Mutating a nanobody against galectin

The target is galectin: MFLFSWVIVVTHLNIQPGDHIELKGQVAPDAKSFAVNLGRSGLDLALYFNPRFESQGDAWTIVCNSLQKGEWGEEQREPRFPFQQGQEGKMTFSFDAQEMCVTLQEHLELTFPNRLGLETISFLSVEGDFKVTSLKFK

The starting nanobody, numbered sequentially rather than by an antibody scheme: QLQLVESGGGLVQAGGSLRLSCTASGSTSDMGWFRQGPGKEREFVASITWIIGSTYYADSVKGRFTISRDNAKNTLYLQMNSLKSEDTAVYYCAALRPTYDGPPKVHWGKGTRVTVSS

Backbone model:
Amino acid sequence: MFLFSWVIVVTHLNIQPGDHIELKGQVAPDAKSFAVNLGRSGLDLALYFNPRFESQGDAWTIVCNSLQKGEWGEEQREPRFPFQQGQEGKMTFSFDAQEMCVTLQEHLELTFPNRLGLETISFLSVEGDFKVTSLKFK
Amino acid sequence: QLQLVESGGGLVQAGGSLRLSCTASGSTSDMGWFRQGPGKEREFVASITWIIGSTYYADSVKGRFTISRDNAKNTLYLQMNSLKSEDTAVYYCAALRPTYDGPPKVHWGKGTRVTVSS
């Protein structure tokens, strides 16, 4: 049996380069990790954005990856970690032909290559120890 | 261990139809179809989300192919209509299986061959 504590899936999006996705929510008090997925579908992800509080031998690390043609790509890791268990987290996503961009709290900005070359984002999901409270498309 | 078994491939004339099936031995999240044509890299064909059943298609197959899923039978389908020679490929079922503490793991079937003759 497969169980998710909190899962949100948004489909049939038409997010263009220059558009912003603003996501706010509550990090669980005992959070281990959560993920925000952006792409064409759940099997075709331009960005897997995975803050890990304590997961897979990692502590307080953001892991980014892509899922292309059914294969996970090379991980990109960011040791600066602005999220806190039991507190609100805010993330703003955008992209262009070259990069996926994530703007986080404490003025942290991450980039990740747009490996899939997507010109639109049609799929967003949020899963794990993060309870979404606000999702805005600007 | 999750097993995915495809069936329904075969030889069909251009303009014809085939229905592919993929039965999963256990629970999955998102599922989809990929294909690999002669001398080509594997490419995305279609997928379906596990929660709300939203479907996605590669541009090359939109309007001709329909993906669907029967959760009671753990079976994924691909209805392929108006087949063209460029649809000739080995078709692979893929499924995501969530892991406890990492990204979902992608599982693959062995594939079923579709040949479209003119």

Structures and outcomes here are computed, not measured, with each mutation judged by how a structure-predicting model scores the interface.

Q: Binder Pro103, in the CDR3 loop, rests against target Tyr48 and Trp72. What does P103I do?

A: It is predicted to impair binding, so the starting design remains the incumbent, the best so far. The candidate cannot be placed reliably on the target. Proline's ring may both shape the loop and fit these aromatic side chains.

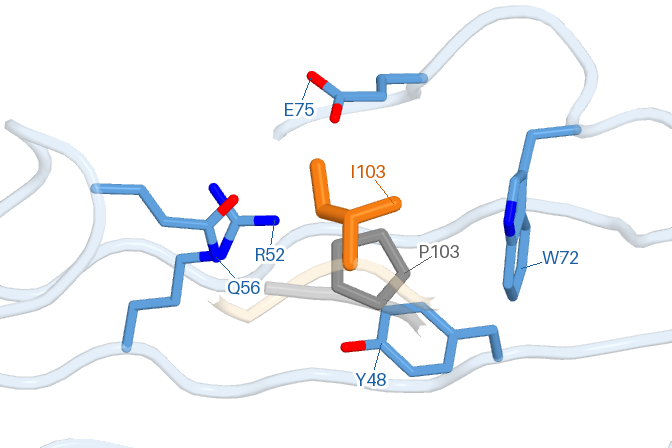
P103I overlaid on the earlier pose near target Tyr48 and Trp72, with the old side chain gray, the new one orange and target residues blue. These views use one predicted model apiece and draw its polar contacts as dashes; the text follows the consensus of the predictions, so the two can differ.

Q: Binder Pro104 lies against target Trp72 and hydrogen-bonds to it through the backbone. How does P104D fare?

A: This candidate is expected to be a weaker binder, and its pose is uncertain. A charged aspartate probably suits the aromatic surface poorly.

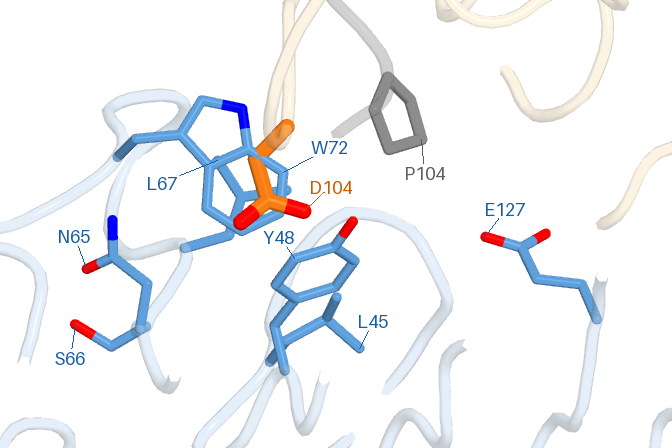
P104D overlaid on the earlier pose near target Tyr48, Leu67 and Trp72.

Q: In CDR1, binder Asp30 touches target Gly42 and hydrogen-bonds to its backbone. What follows from D30T?

A: The result is inferior by the score. No dependable pose emerges, though the loss of aspartate's hydrogen bond could contribute.

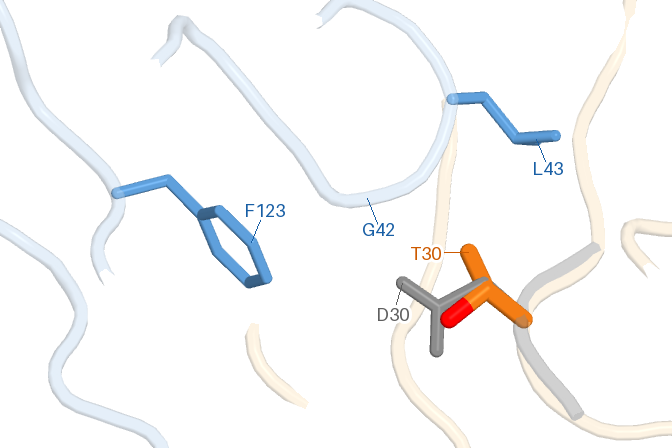
D30T overlaid on the earlier pose near target Gly42, Leu43 and Phe123.

Q: Binder Thr99, in CDR3, has no lasting contact with the target. What about T99Q?

A: It is predicted to improve binding and becomes the incumbent. Gln99 finds no steady partner either, while contacts elsewhere with target Phe4, Gln56 and Phe123 loosen, so the contacts do not explain the gain.

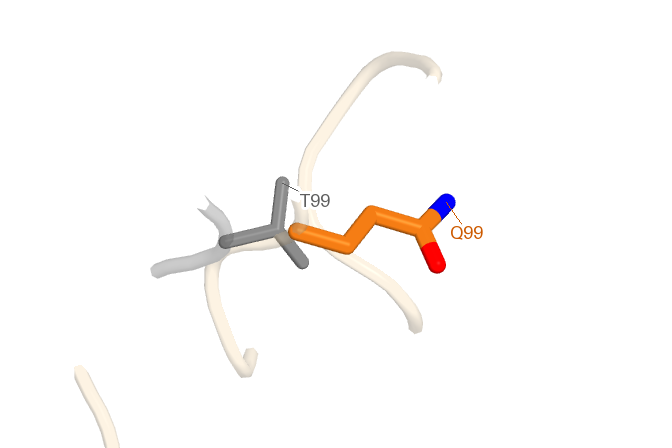
T99Q, with no target residue near enough to draw.

Q: Around CDR2, binder Thr49 grazes target Phe123, and binder Tyr56 leans on target Arg40 and Ser41. What happens with T49V and Y56E together?

A: The pair is far superior by the score, and both are carried forward. Val49 settles against Phe123, while Glu56 only skims target His12, Arg40, Ser41 and Ser122. Among other shifts, binder Ser54 gains a hydrogen bond to His12. Valine plausibly suits the nonpolar strand surface, and glutamate may complement Arg40's charge, but neither can be credited alone.

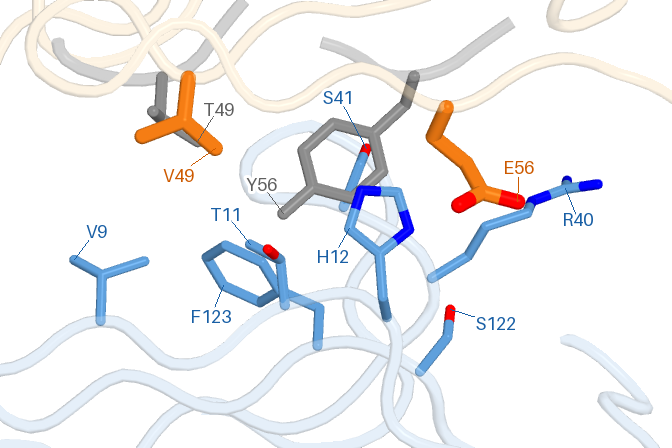
T49V and Y56E with target Val9, His12, Arg40, Ser41 and Phe123.

Q: Binder Pro98, in CDR3, brushes target Phe2 and Phe4. How does P98Y compare?

A: Predicted binding is about the same, and the incumbent stays. Tyr98 lies against target Phe2, Phe4, Trp6 and Glu127, a reminder that broader contact need not bring a benefit.

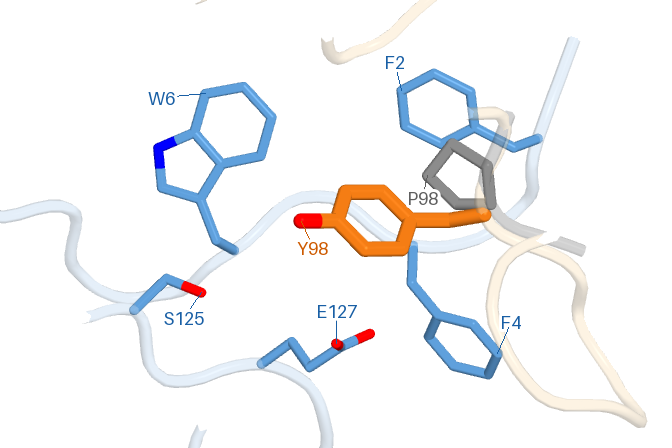
P98Y with target Phe2, Phe4, Trp6 and Glu127.

Q: In the same loop, binder Tyr100 just reaches target Met1. What is the effect of Y100N?

A: The candidate is roughly level by the score, so tyrosine is kept. Asn100 makes no persistent contact, and there was probably little to lose in this pose.

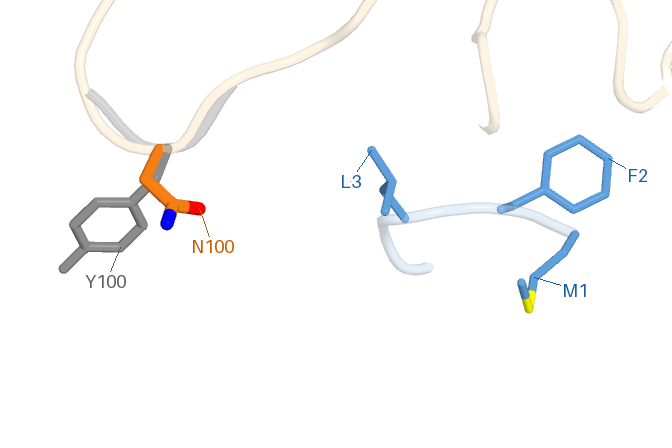
Y100N with target Met1, Phe2 and Leu3.

Q: Binder Asp30 now sits against target Gly42 and Leu43. What does D30H bring?

A: A weaker binder is expected. His30 hydrogen-bonds to target Glu127, but binder Ser54 loses its bonds to target Thr11 and His12. The new interaction may shift the nanobody at the expense of more useful ones.

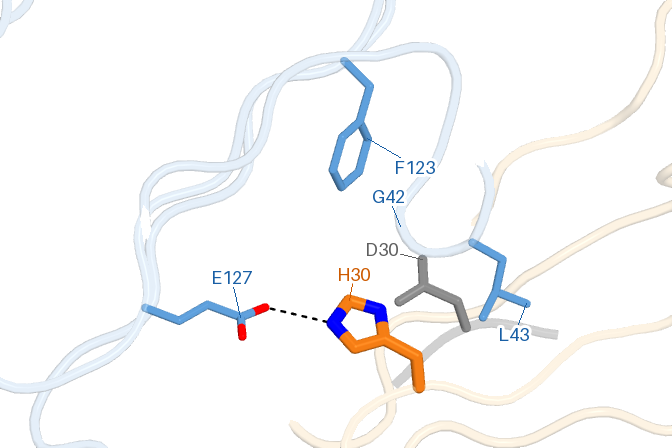
D30H with target Gly42, Leu43, Phe123 and Glu127.

Q: Binder Thr55, at the end of CDR2, lightly touches target His12. How does T55L turn out?

A: It is inferior by the score. Leu55 touches His12 just as lightly, which leaves the decline unexplained.

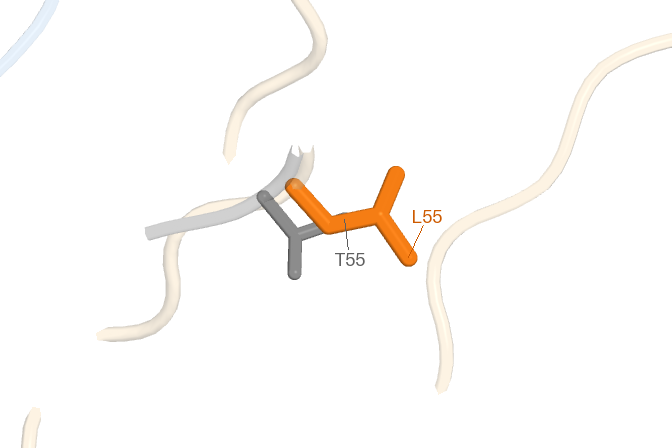
T55L, with no target residue within drawing range.

Q: Binder Asp30 borders target Gly42 and Leu43 in an incumbent that now carries T49V, Y56E and T99Q. What does D30T do in this setting?

A: It is again predicted to impair binding. Thr30 keeps both contacts, and others appear elsewhere with target Val9, His12 and Ser41, so the cause is not evident. Aspartate's charge may matter, since threonine and histidine both remove it.

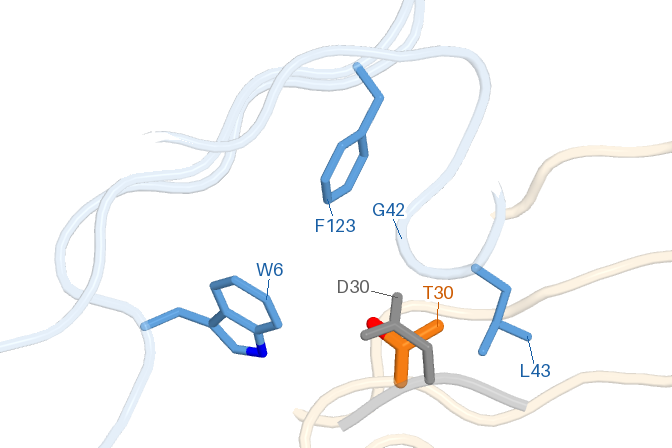
D30T with target Trp6, Gly42, Leu43 and Phe123.

Q: Binder Ser27, in CDR1, has no regular target partner, while Ser54, in CDR2, hydrogen-bonds to target Thr11 and His12. What comes of S27G with S54I?

A: The candidate is expected to be a weaker binder. Gly27 stays unengaged, and Ile54 rests on target Val9 and Thr11 without the hydrogen bonds. Losing serine's hydroxyl is a plausible cause, although added flexibility from glycine cannot be excluded.

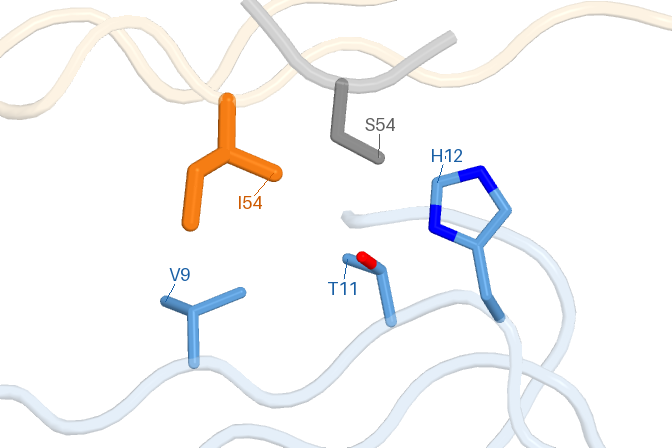
S54I with target Val9, Thr11 and His12.

Q: Binder Thr55 still grazes target His12. What about T55I, which keeps threonine's branching near the backbone?

A: By the score, it is inferior to the incumbent. Ile55 makes the same marginal contact, offering no explanation. Since leucine also fell short, this position may prefer a small or polar residue.

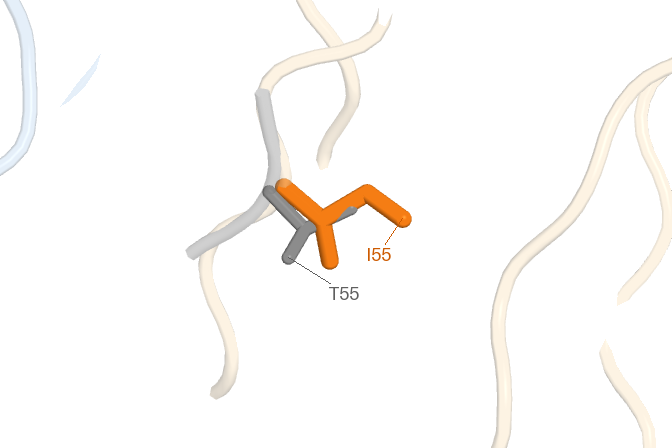
T55I, with no target residue close enough to show.

Q: Binder Asp30 contacts target Gly42 and Leu43, and Ile52 in CDR2 skims target Val9 and Thr11. How do D30T and I52G fare together?

A: They are predicted to impair binding greatly, and no reliable pose is found. D30T alone cost less in this incumbent, so I52G appears to add harm, at least in combination. Glycine may loosen CDR2 while removing nonpolar surface.

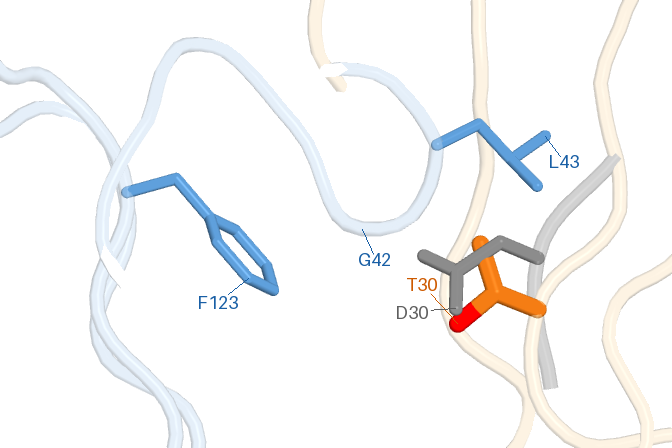
The D30T mutation of this pair with target Gly42, Leu43 and Phe123.

Q: Binder Pro104 now nestles against target Tyr48 and Trp72, with its backbone bonded to Trp72. What does P104A change?

A: The expectation is a weaker binder. Ala104 keeps the backbone hydrogen bond but loses the packing against both aromatics. Together with P104D, this suggests that the proline ring itself matters, for its surface, its rigidity or both.

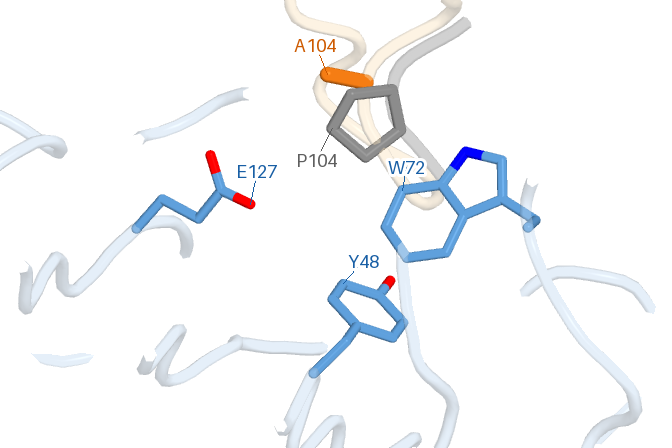
P104A with target Tyr48, Trp72 and Glu127.

Q: Binder Val49 sits against target Phe123. What happens with V49W?

A: The candidate is far inferior by the score, and its placement on the target is unresolved. Tryptophan is probably too bulky for a space that accepts threonine or valine.

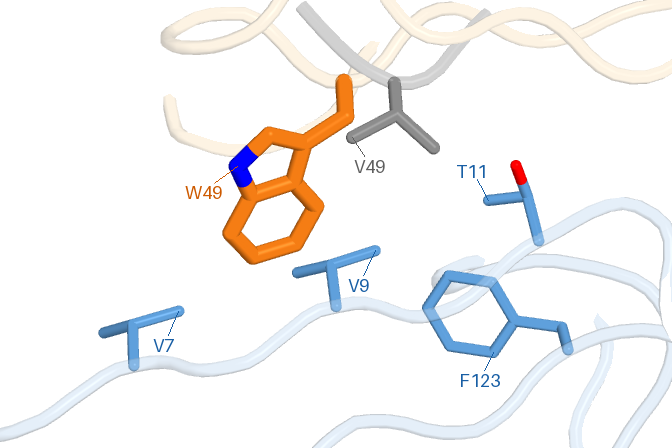
V49W with target Val7, Val9, Thr11 and Phe123.

Q: Binder Gly102, just before the paired prolines of CDR3, makes glancing contact with target Gln56. What does G102I do?

A: It is expected to give a much stronger binder and becomes the incumbent. Ile102 presses against Gln56. Binder Ala94 and Leu96 gain contact with target Leu43, and binder Phe34 with target Gly70, while binder Asp30 leaves Gly42 and Leu43 and binder Asp101 leaves Gln56. Isoleucine may fill a gap and stiffen the loop, adjusting how the nanobody sits.

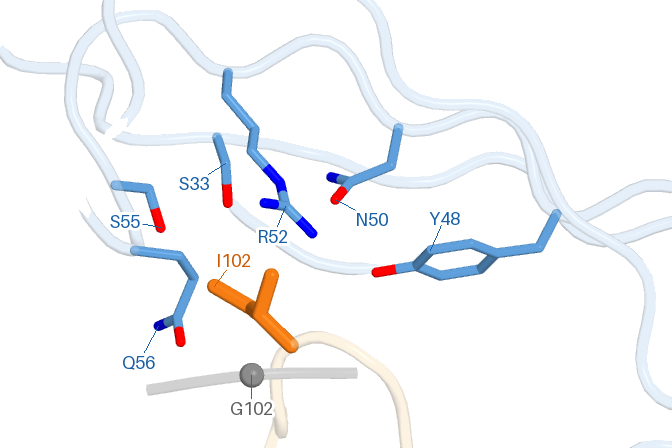
G102I with target Tyr48, Asn50, Arg52 and Gln56.

The best design overall carries T49V, Y56E, T99Q and G102I. It is expected to be a far stronger binder than the start, and its interface is predicted with confidence.

Its sequence: QLQLVESGGGLVQAGGSLRLSCTASGSTSDMGWFRQGPGKEREFVASIVWIIGSTEYADSVKGRFTISRDNAKNTLYLQMNSLKSEDTAVYYCAALRPQYDIPPKVHWGKGTRVTVSS

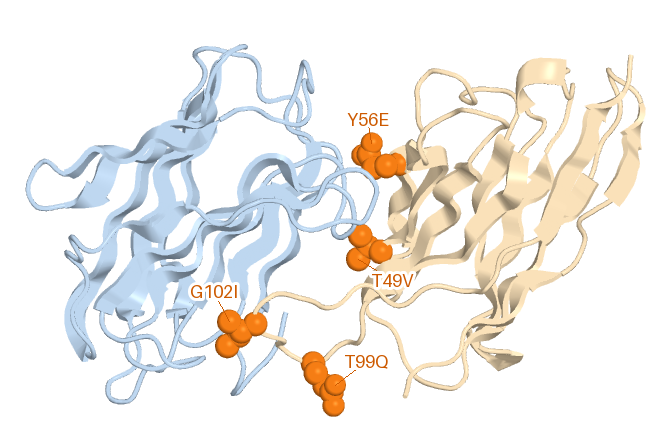
The final complex, with the target pale blue, the binder pale orange and side chains that differ from the start as orange spheres.

The predictions favor a CDR3 with isoleucine at 102 against target Gln56 and prolines at 103 and 104 against target Tyr48 and Trp72. Nonpolar binder residues Phe34, Ala94, Leu96 and Val106 gather around target Leu43. Binder Tyr100, replaceable earlier, hydrogen-bonds to target Ser33 and the backbone of target Phe34 in the final model, so it may no longer be dispensable.

Around CDR2, they favor a compact nonpolar residue at 49, which ends up against target Val9, together with glutamate at 56 beside target Arg40. A small hydroxyl side chain at 54 appears to suit target Thr11 and His12. In the framework, binder Glu41 and Arg42 form modelled salt bridges with target Lys69 and Glu71, respectively, and binder Ser47 hydrogen-bonds to target Ser41, though no candidate tests these.

The predictions argue against replacing the binder's paired prolines, putting great bulk at 49 or placing larger nonpolar residues at 55. They also favor keeping binder Asp30, although its contacts fade in the final model, and, on the weaker evidence of paired mutations, Ile52 and Ser54.